# Sequence variants of a minibinder against EIIAB-Man

Our target was EIIAB-Man from Cardiobacterium.

Target sequence: MPLAIIITGHGHFADGMKSALELISGPQKDLHAVNFAEGDTPEALSEKLAKIVKLYDNNGVVIFSDIIGGAPFRQAVLLTQTRANSEVVYGTTLQMLIEAVLERGDSDDAQQLVAQLLPAAREGIGRFGSHSRRPPPPNPTEEGL

Starting binder sequence: SEEERRRLRTEVEILVELKAANPNDPAFELVLPEIKRTLREFEAVARPEDRELVAEARRILGE

Co-folded model of the target and the binder:
Amino acid sequence: MPLAIIITGHGHFADGMKSALELISGPQKDLHAVNFAEGDTPEALSEKLAKIVKLYDNNGVVIFSDIIGGAPFRQAVLLTQTRANSEVVYGTTLQMLIEAVLERGDSDDAQQLVAQLLPAAREGIGRFGSHSRRPPPPNPTEEGL
Amino acid sequence: SEEERRRLRTEVEILVELKAANPNDPAFELVLPEIKRTLREFEAVARPEDRELVAEARRILGE
């Protein structure tokens, strides 16, 4: 059974990411967005997350959060500490989510999925022109030859 | 409450561990107000057995 994916973050991060993801990849089953909205307490957020996580008690879950150490991240970790086959990610990008949806069908292991995603996700962050960076110049001593 | 204390203690432990593993991640500065609020809430319910964690959290998280 495919891994469940939950997106959570401040404001409309989760809604916006789910919307963008489904625009690109089509509608997705077992994909949830949970906002930490204005007026939410961390406890209210935890209750929203827990309700969804409970749907998948016998499955793997990956929770993608916006930023390290924020309330969405902390509540996700609290909820998954005692669960098998769960992972919490921070620094979520749209590319990361697109790849997660594409690759989750090949594995039911949350740790394995996240381990595959992270190197590619880091490479997806860049600026124009850095893709084919030339090798560093030789040591100045070698150039004086 | 004791339940609240235990939850807050775990949140602080997570933050300390995370900062120790990622000491140069600039994102911590971005969430510093949330981190400071969480630490203050924990300190308000902390017991003597939490003394070492509170001291460590102040040191590592920049209080």

Every structure and outcome that follows was predicted computationally, and none was tested by experiment.

## 1. D25F

The effect of D25F on predicted binding was detrimental, so the starting design remained our template, the best sequence so far. Binder D25 had sat in a loop, just grazing target I68 and Y90. With phenylalanine there, the binder could not be placed reliably. A large aromatic ring may have been hard to accommodate at this edge of the interface.

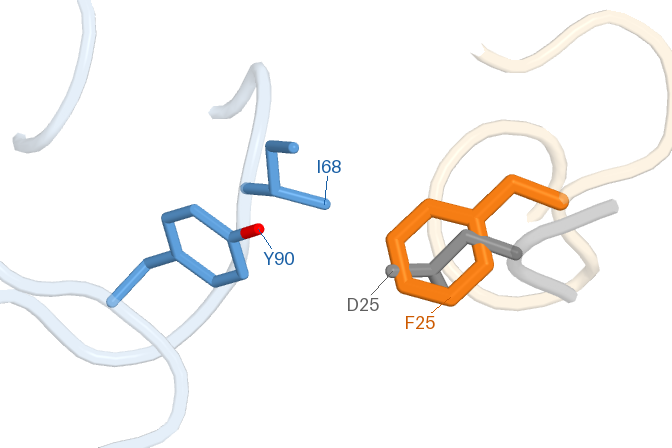
Binder mutation D25F beside target I68 and Y90, with the old side chain in gray, the new one in orange and the target's residues in blue. In every panel, a dashed line is a polar contact in that particular model; the text goes by what most predictions agree on, which may be fewer bonds.

## 2. R7E/L18I/D25F

Our model estimated that R7E/L18I/D25F diminished binding, and the template stayed. In the binder's first helix, R7 had formed a salt bridge with target E43, while L18 had rested against target I68 and F73. The variant gave no dependable arrangement. Reversing the charge at position 7 could have turned attraction into repulsion, but the loop mutation D25F had already hurt alone, so we could not assign blame to its companions.

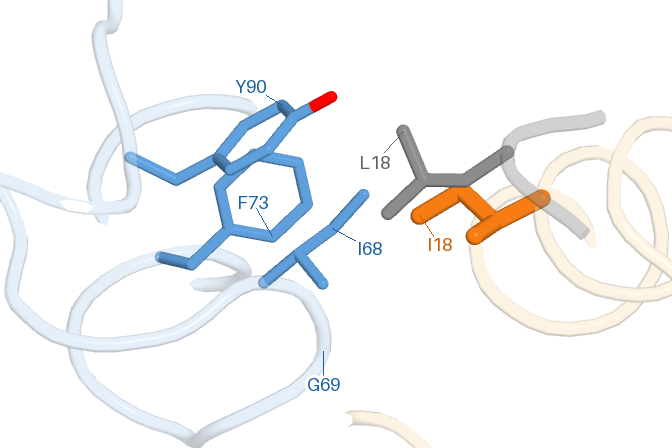
Binder mutation L18I with target I68, G69, F73 and Y90.

## 3. E34D

In the E34D variant, predicted recognition of the target was essentially intact, and the template was left unchanged. From the second helix, binder E34 had made hydrogen bonds to target H10 and the backbone of A71, along with a salt bridge to target R74. Aspartate, shorter by one carbon, kept only the salt bridge. That suggested that, in this template, the negative charge mattered more than the reach needed for the hydrogen bonds.

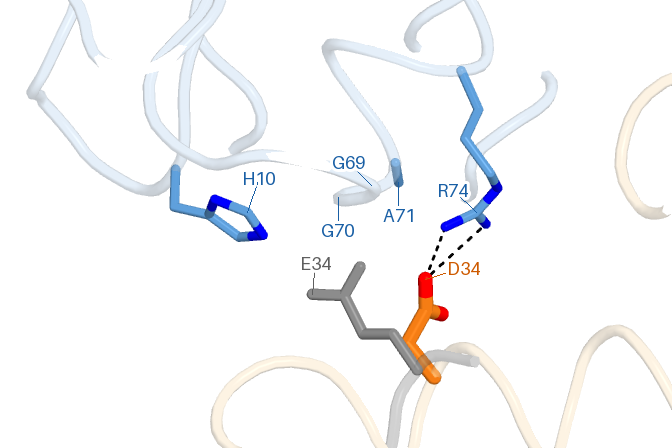
Binder mutation E34D with target H10, G69, G70, A71 and R74.

## 4. E11I

E11I had a detrimental effect on modelled binding and was dropped. Binder E11, on the first helix, had paired with target R74, hydrogen-bonded to Q75 and leaned against L78. Isoleucine could offer a nonpolar surface, but neither a charge nor a side-chain hydrogen bond. The binder's placement became uncertain, plausibly because those polar interactions had helped to anchor it.

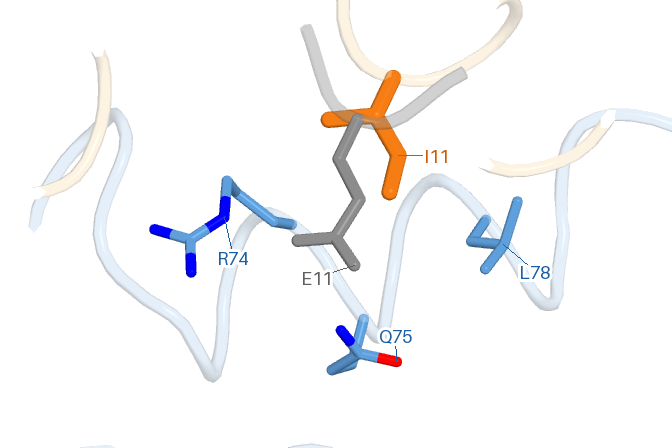
Binder mutation E11I with target R74, Q75 and L78.

## 5. E4A/L18V/N24D

Our model estimated that E4A/L18V/N24D boosted binding greatly, and this variant became the template. Binder position 4, in the first helix, and position 24, in the loop, had no lasting contact with the target before or after. At position 18, the smaller valine met target I68 and F73 as leucine had. Elsewhere, binder E11 lost its contact with target L78.

Where did such a large gain come from? The contacts did not explain it. Valine may have fitted the hydrophobic patch better, or the other mutations may have influenced the binder's own shape, but no variant separated them.

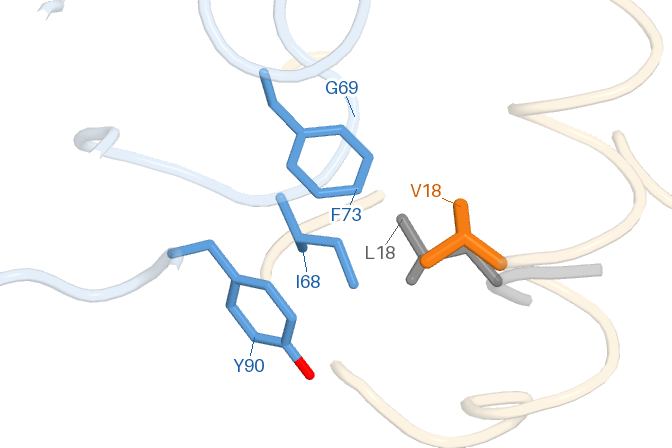
Binder mutation L18V with target I68, G69, F73 and Y90.

## 6. E43I

In the E43I variant, predicted recognition of the target was better, so the mutation joined the template. This was the binder's own position 43, on the second helix, where neither glutamate nor isoleucine steadily touched the target. The contacts changed elsewhere: binder I35 came against target G69, while binder F28 drew back from target I68. The benefit was presumably indirect, perhaps through a change in how the second helix sat.

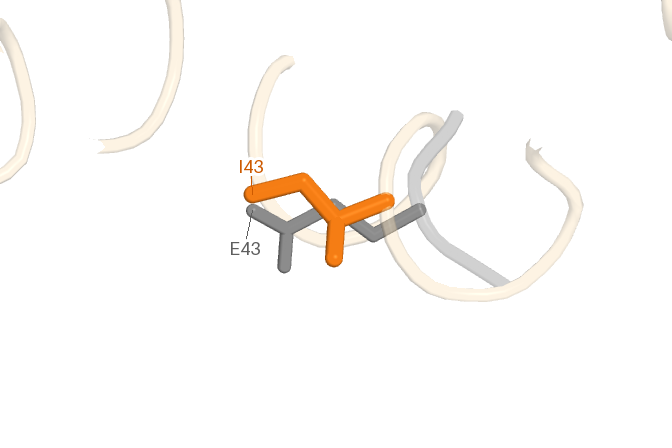
Binder mutation E43I, with no target residue near enough to be drawn.

## 7. E34I

The effect of E34I on computed binding was strongly detrimental, and the template stood. Binder E34 had been lying against target G70, in addition to its hydrogen bonds with H10 and A71 and its salt bridge with R74. Isoleucine only brushed target I67 and G70. Although binder V31 gained contact with target I68, binder N22 lost its hold on that residue, and binder A27 and L30 came away from target I67. Set beside the tolerated aspartate, this pointed to the carboxylate as an anchor for the surrounding interface.

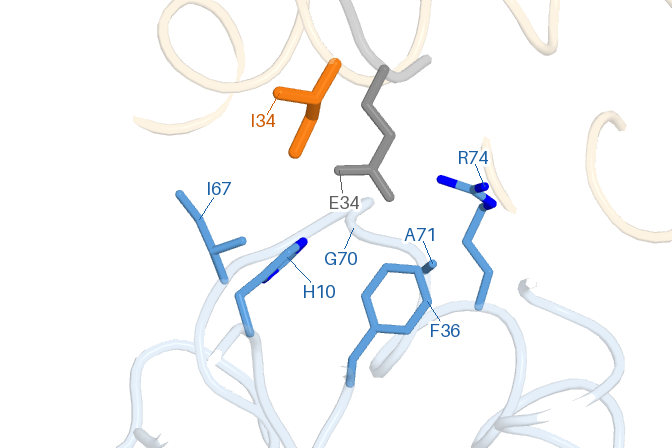
Binder mutation E34I with target H10, F36, I67, G70, A71 and R74.

## 8. A27K/E34V/I35V

Our model estimated that A27K/E34V/I35V diminished binding sharply, and none of these second-helix mutations was kept. Binder A27 had touched target I67, and binder I35 had touched target G69, but the variant had no trustworthy placement. Valine at position 34 removed the charge facing target R74, as isoleucine had. That may have been enough, although the long lysine and the shorter side chain at position 35 could have contributed.

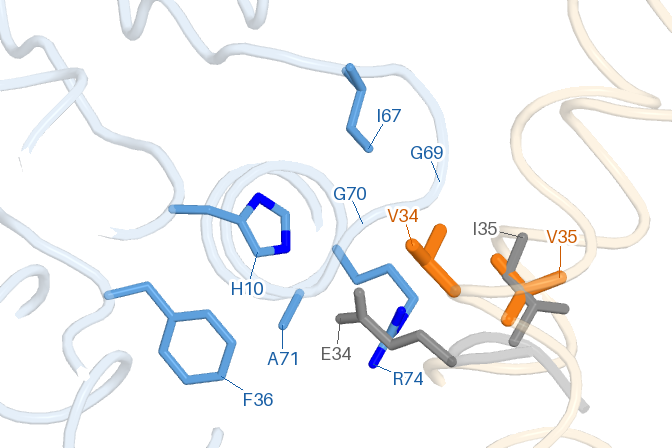
Binder mutations E34V/I35V with target H10, F36, I67, G69, G70, A71 and R74.

## 9. T38M

In the T38M variant, modelled recognition of the target was poorer, so threonine stayed. Binder T38, on the second helix, had hydrogen-bonded to target R74, whereas methionine simply lay against it. Binder L15 also lost its contacts with target G69 and R74, while binder F28 regained target I68. A small hydroxyl-bearing side chain seemed to suit the arginine better than a longer nonpolar one.

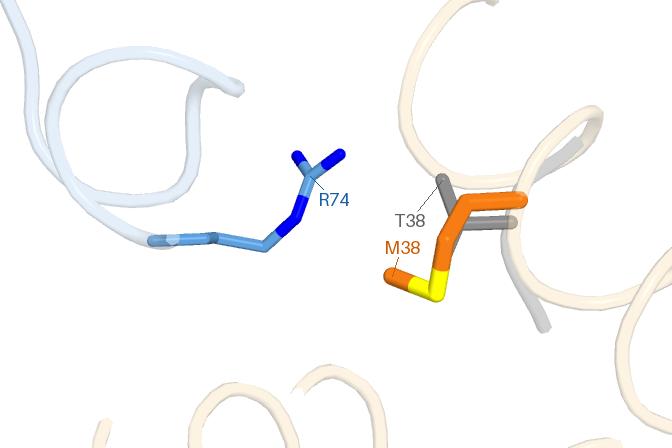
Binder mutation T38M with target R74.

## 10. E11D/N22M/L30D

The combined effect of E11D/N22M/L30D on predicted binding was severely detrimental, leaving the template as it was. Binder E11 had engaged target R74 and Q75, the binder's loop residue N22 had touched target I68 and hydrogen-bonded to Y90, and binder L30 had covered target I67. The new complex was too uncertain to interpret. A shorter reach at position 11 or a charge beside hydrophobic I67 could have been costly, but no mutation here was tested alone.

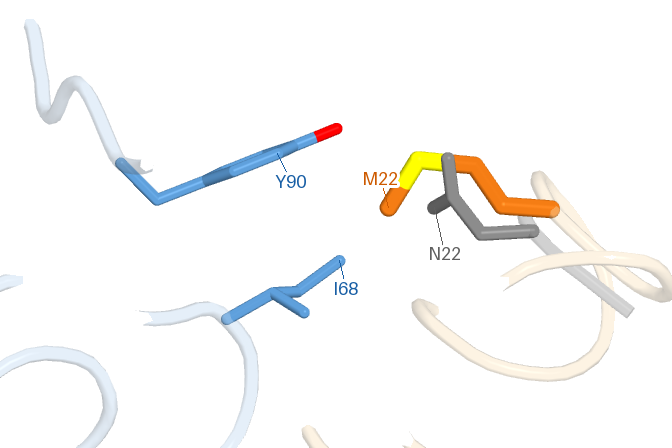
Binder mutation N22M with target I68 and Y90, the variant laid onto the template's pose.

## 11. A27I/F28I/I35L

Our model estimated that A27I/F28I/I35L weakened binding greatly, and the variant was set aside. These second-helix positions had faced a target loop, with binder A27 against I67, binder F28 just reaching I68, and binder I35 against G69. Every replacement was nonpolar, yet no reliable binding mode emerged. We could infer that shape mattered as well as hydrophobicity, though this variant could not tell us at which position.

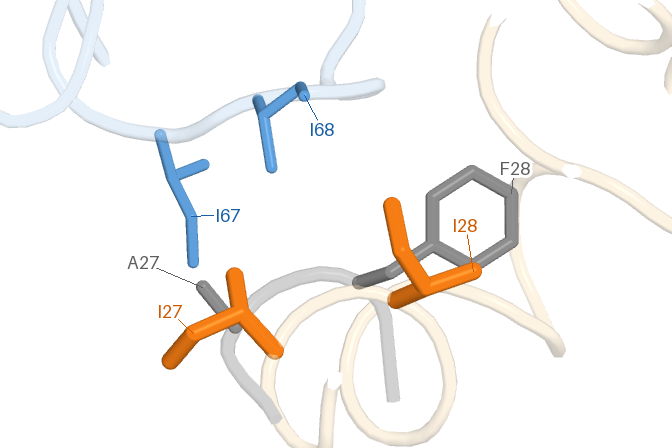
Binder mutations A27I/F28I with target I67 and I68.

## 12. V31S

In the V31S variant, computed recognition of the target was far poorer, and valine was retained. Binder V31, on the second helix, had nestled against target I67 and G69. Serine kept the G69 contact and made a hydrogen bond to the backbone of target I68, while binder E34 gained packing with target H10. However, binder N22 parted from target I68 and Y90, and binder A27 from target I67. The new hydrogen bond apparently could not make up for the lost nonpolar fit.

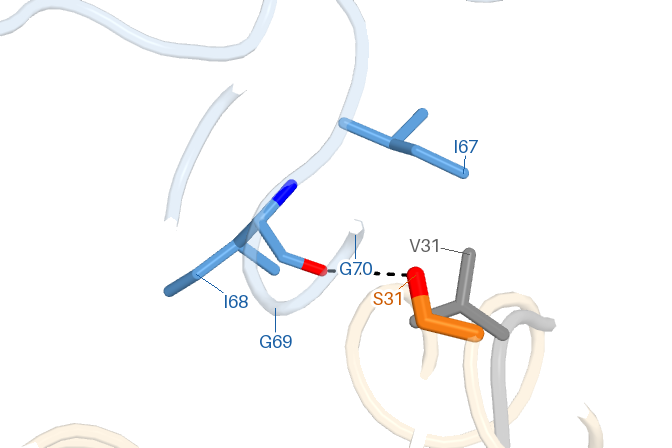
Binder mutation V31S with target I67, I68, G69 and G70.

## 13. N22Q/A27I/E34W

N22Q/A27I/E34W had a heavily detrimental effect on modelled binding and was not carried forward. Each mutation enlarged a binder side chain at the interface: position 22 beside target I68 and Y90, position 27 beside I67, and position 34 beside H10, G70, A71 and R74. The binder could no longer be located with confidence. Losing the carboxylate was again a likely cause, possibly compounded by crowding.

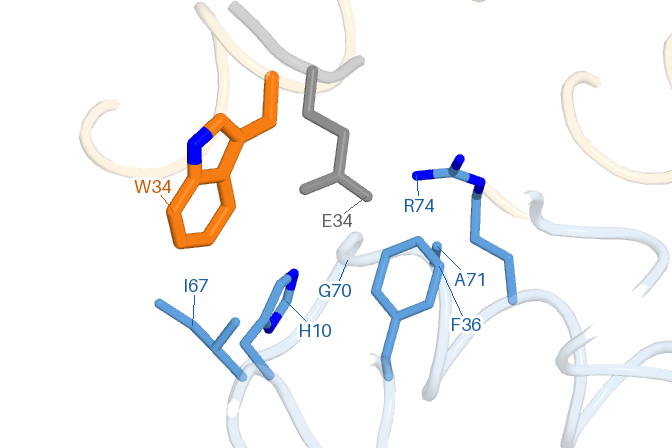
Binder mutation E34W with target H10, F36, I67, G70, A71 and R74.

## 14. E11R/F28W/E56A

Our model estimated that E11R/F28W/E56A diminished binding drastically, so the template held. Binder F28 had only skimmed target I68, and binder E56, on the third helix, had made no stable target contact. E11R, by contrast, put a positive charge where glutamate had paired with target R74. Repulsion was a reasonable suspicion, but with no dependable structure we could not rule out the bulky tryptophan or an indirect effect of the alanine.

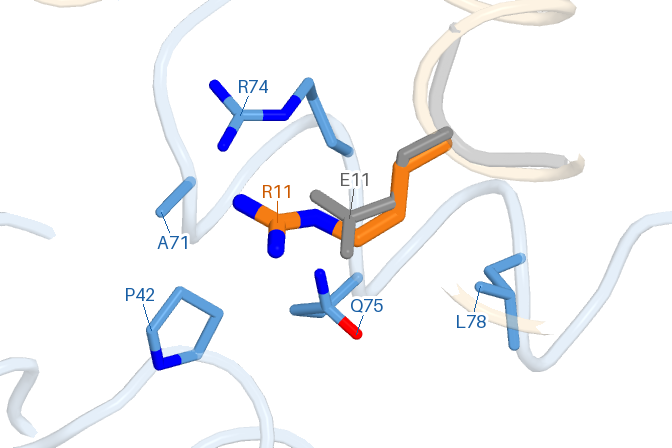
Binder mutation E11R with target P42, A71, R74, Q75 and L78, the variant laid onto the template's pose.

## 15. A27I

In the A27I variant, predicted recognition of the target was much poorer, and alanine stayed. Near the start of the binder's second helix, isoleucine reached target I68 as well as I67, where alanine had met only I67. But binder N22 lost target I68 and Y90, and binder L30 lost target I67. The branched side chain may have propped its neighbours away from the surface. It might also have accounted for much of the loss in variants 11 and 13.

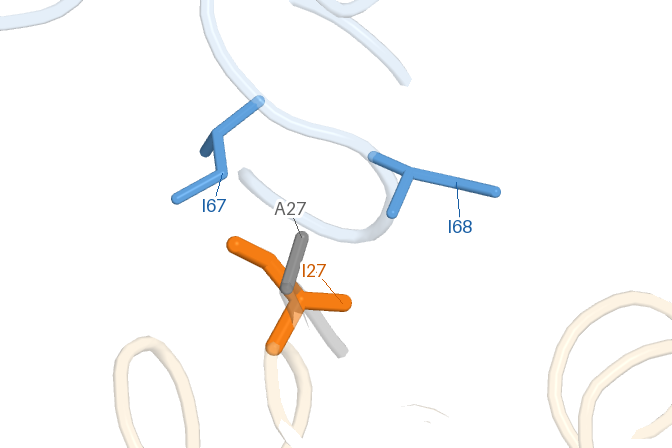
Binder mutation A27I with target I67 and I68.

## 16. T38H

The effect of T38H on computed binding was strongly detrimental, and it was discarded. Histidine made only glancing contact with target R74, in place of threonine's hydrogen bond, and binder E34 slipped off target G70. Methionine and histidine had now both fallen short, suggesting that this second-helix position needed a compact side chain with a well-placed hydrogen bond acceptor.

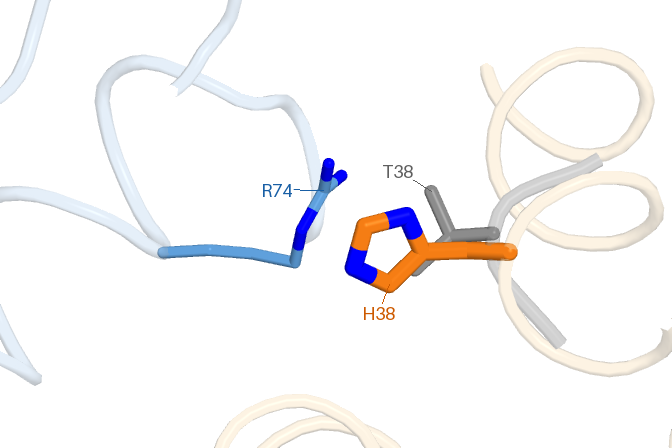
Binder mutation T38H with target R74.

## 17. E11R/L15K

Our model estimated that E11R/L15K greatly reduced binding, and the template was unchanged. On the first helix, binder E11 had bonded with target R74 and Q75, while binder L15 had rested on target G69 and R74. The variant found no convincing orientation. Both replacements brought positive charge toward the arginine, so repulsion probably added to the loss of a salt bridge and of nonpolar packing.

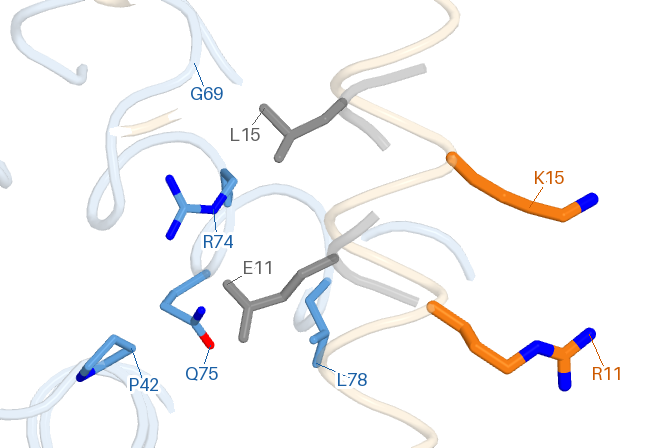
Binder mutations E11R/L15K with target P42, G69, R74, Q75 and L78, the variant laid onto the template's pose.

## 18. N22V/D25S

In the N22V/D25S variant, predicted recognition of the target was better, and both loop mutations entered the template. Binder V22 gave up asparagine's hydrogen bond to target Y90 and only lightly touched that residue and I68. Binder S25 kept a faint contact with target I68 but no longer reached Y90. These sparser contacts did not explain the gain, and neither mutation could be credited separately. The result did suggest that the hydrogen bond to Y90 was dispensable.

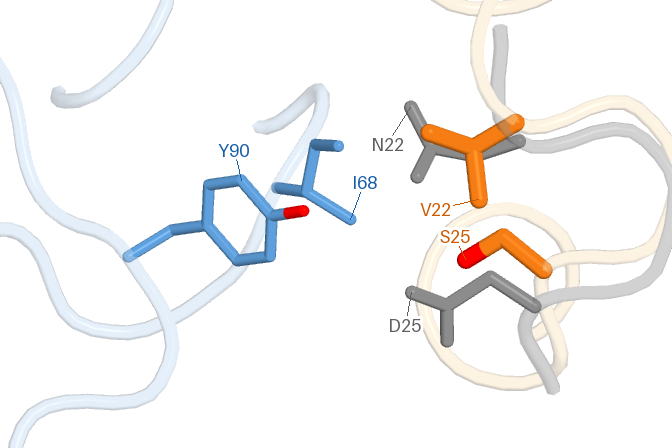
Binder mutations N22V/D25S with target I68 and Y90.

## The best design and what the predictions favored

Variant 18 was the best overall. It carried E4A/L18V/N22V/N24D/D25S/E43I, had a confidently modelled interface, and was predicted to bind far better than the starting design.

Final binder sequence: SEEARRRLRTEVEILVEVKAAVPDSPAFELVLPEIKRTLREFIAVARPEDRELVAEARRILGE

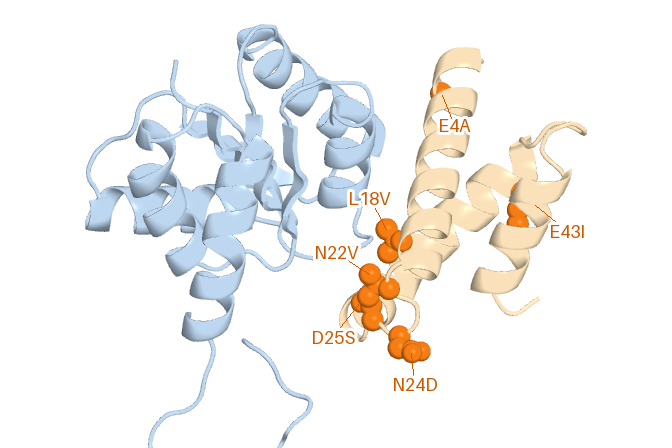
The whole final complex, with the target in pale blue, the binder in pale orange and the side chains that differ from the start as orange spheres.

So what did this target want from a binder? First, the predictions favored polar partners around target R74: glutamate at binder position 11, which also reached target Q75, an acidic residue at position 34, and a small hydrogen-bonding threonine at position 38. Aspartate was tolerated at position 34, though it was tried only in the starting design.

Second, they favored closely fitting nonpolar side chains along the target loop from I67 to G69, especially a small alanine at binder position 27 and valine at 31. Binder L15, V18, L30 and I35 completed that surface, with V18 also meeting target F73. Binder R7, T10 and I14 lay against target L78, although their individual importance went untested.

Finally, the predictions argued against removing either acid near target R74, bringing positive charge toward it, putting serine at binder position 31, or adding bulk at binder positions 25, 27 and 38. Every variant that improved had kept E11, A27, V31, E34 and T38, while changing residues around or outside that core.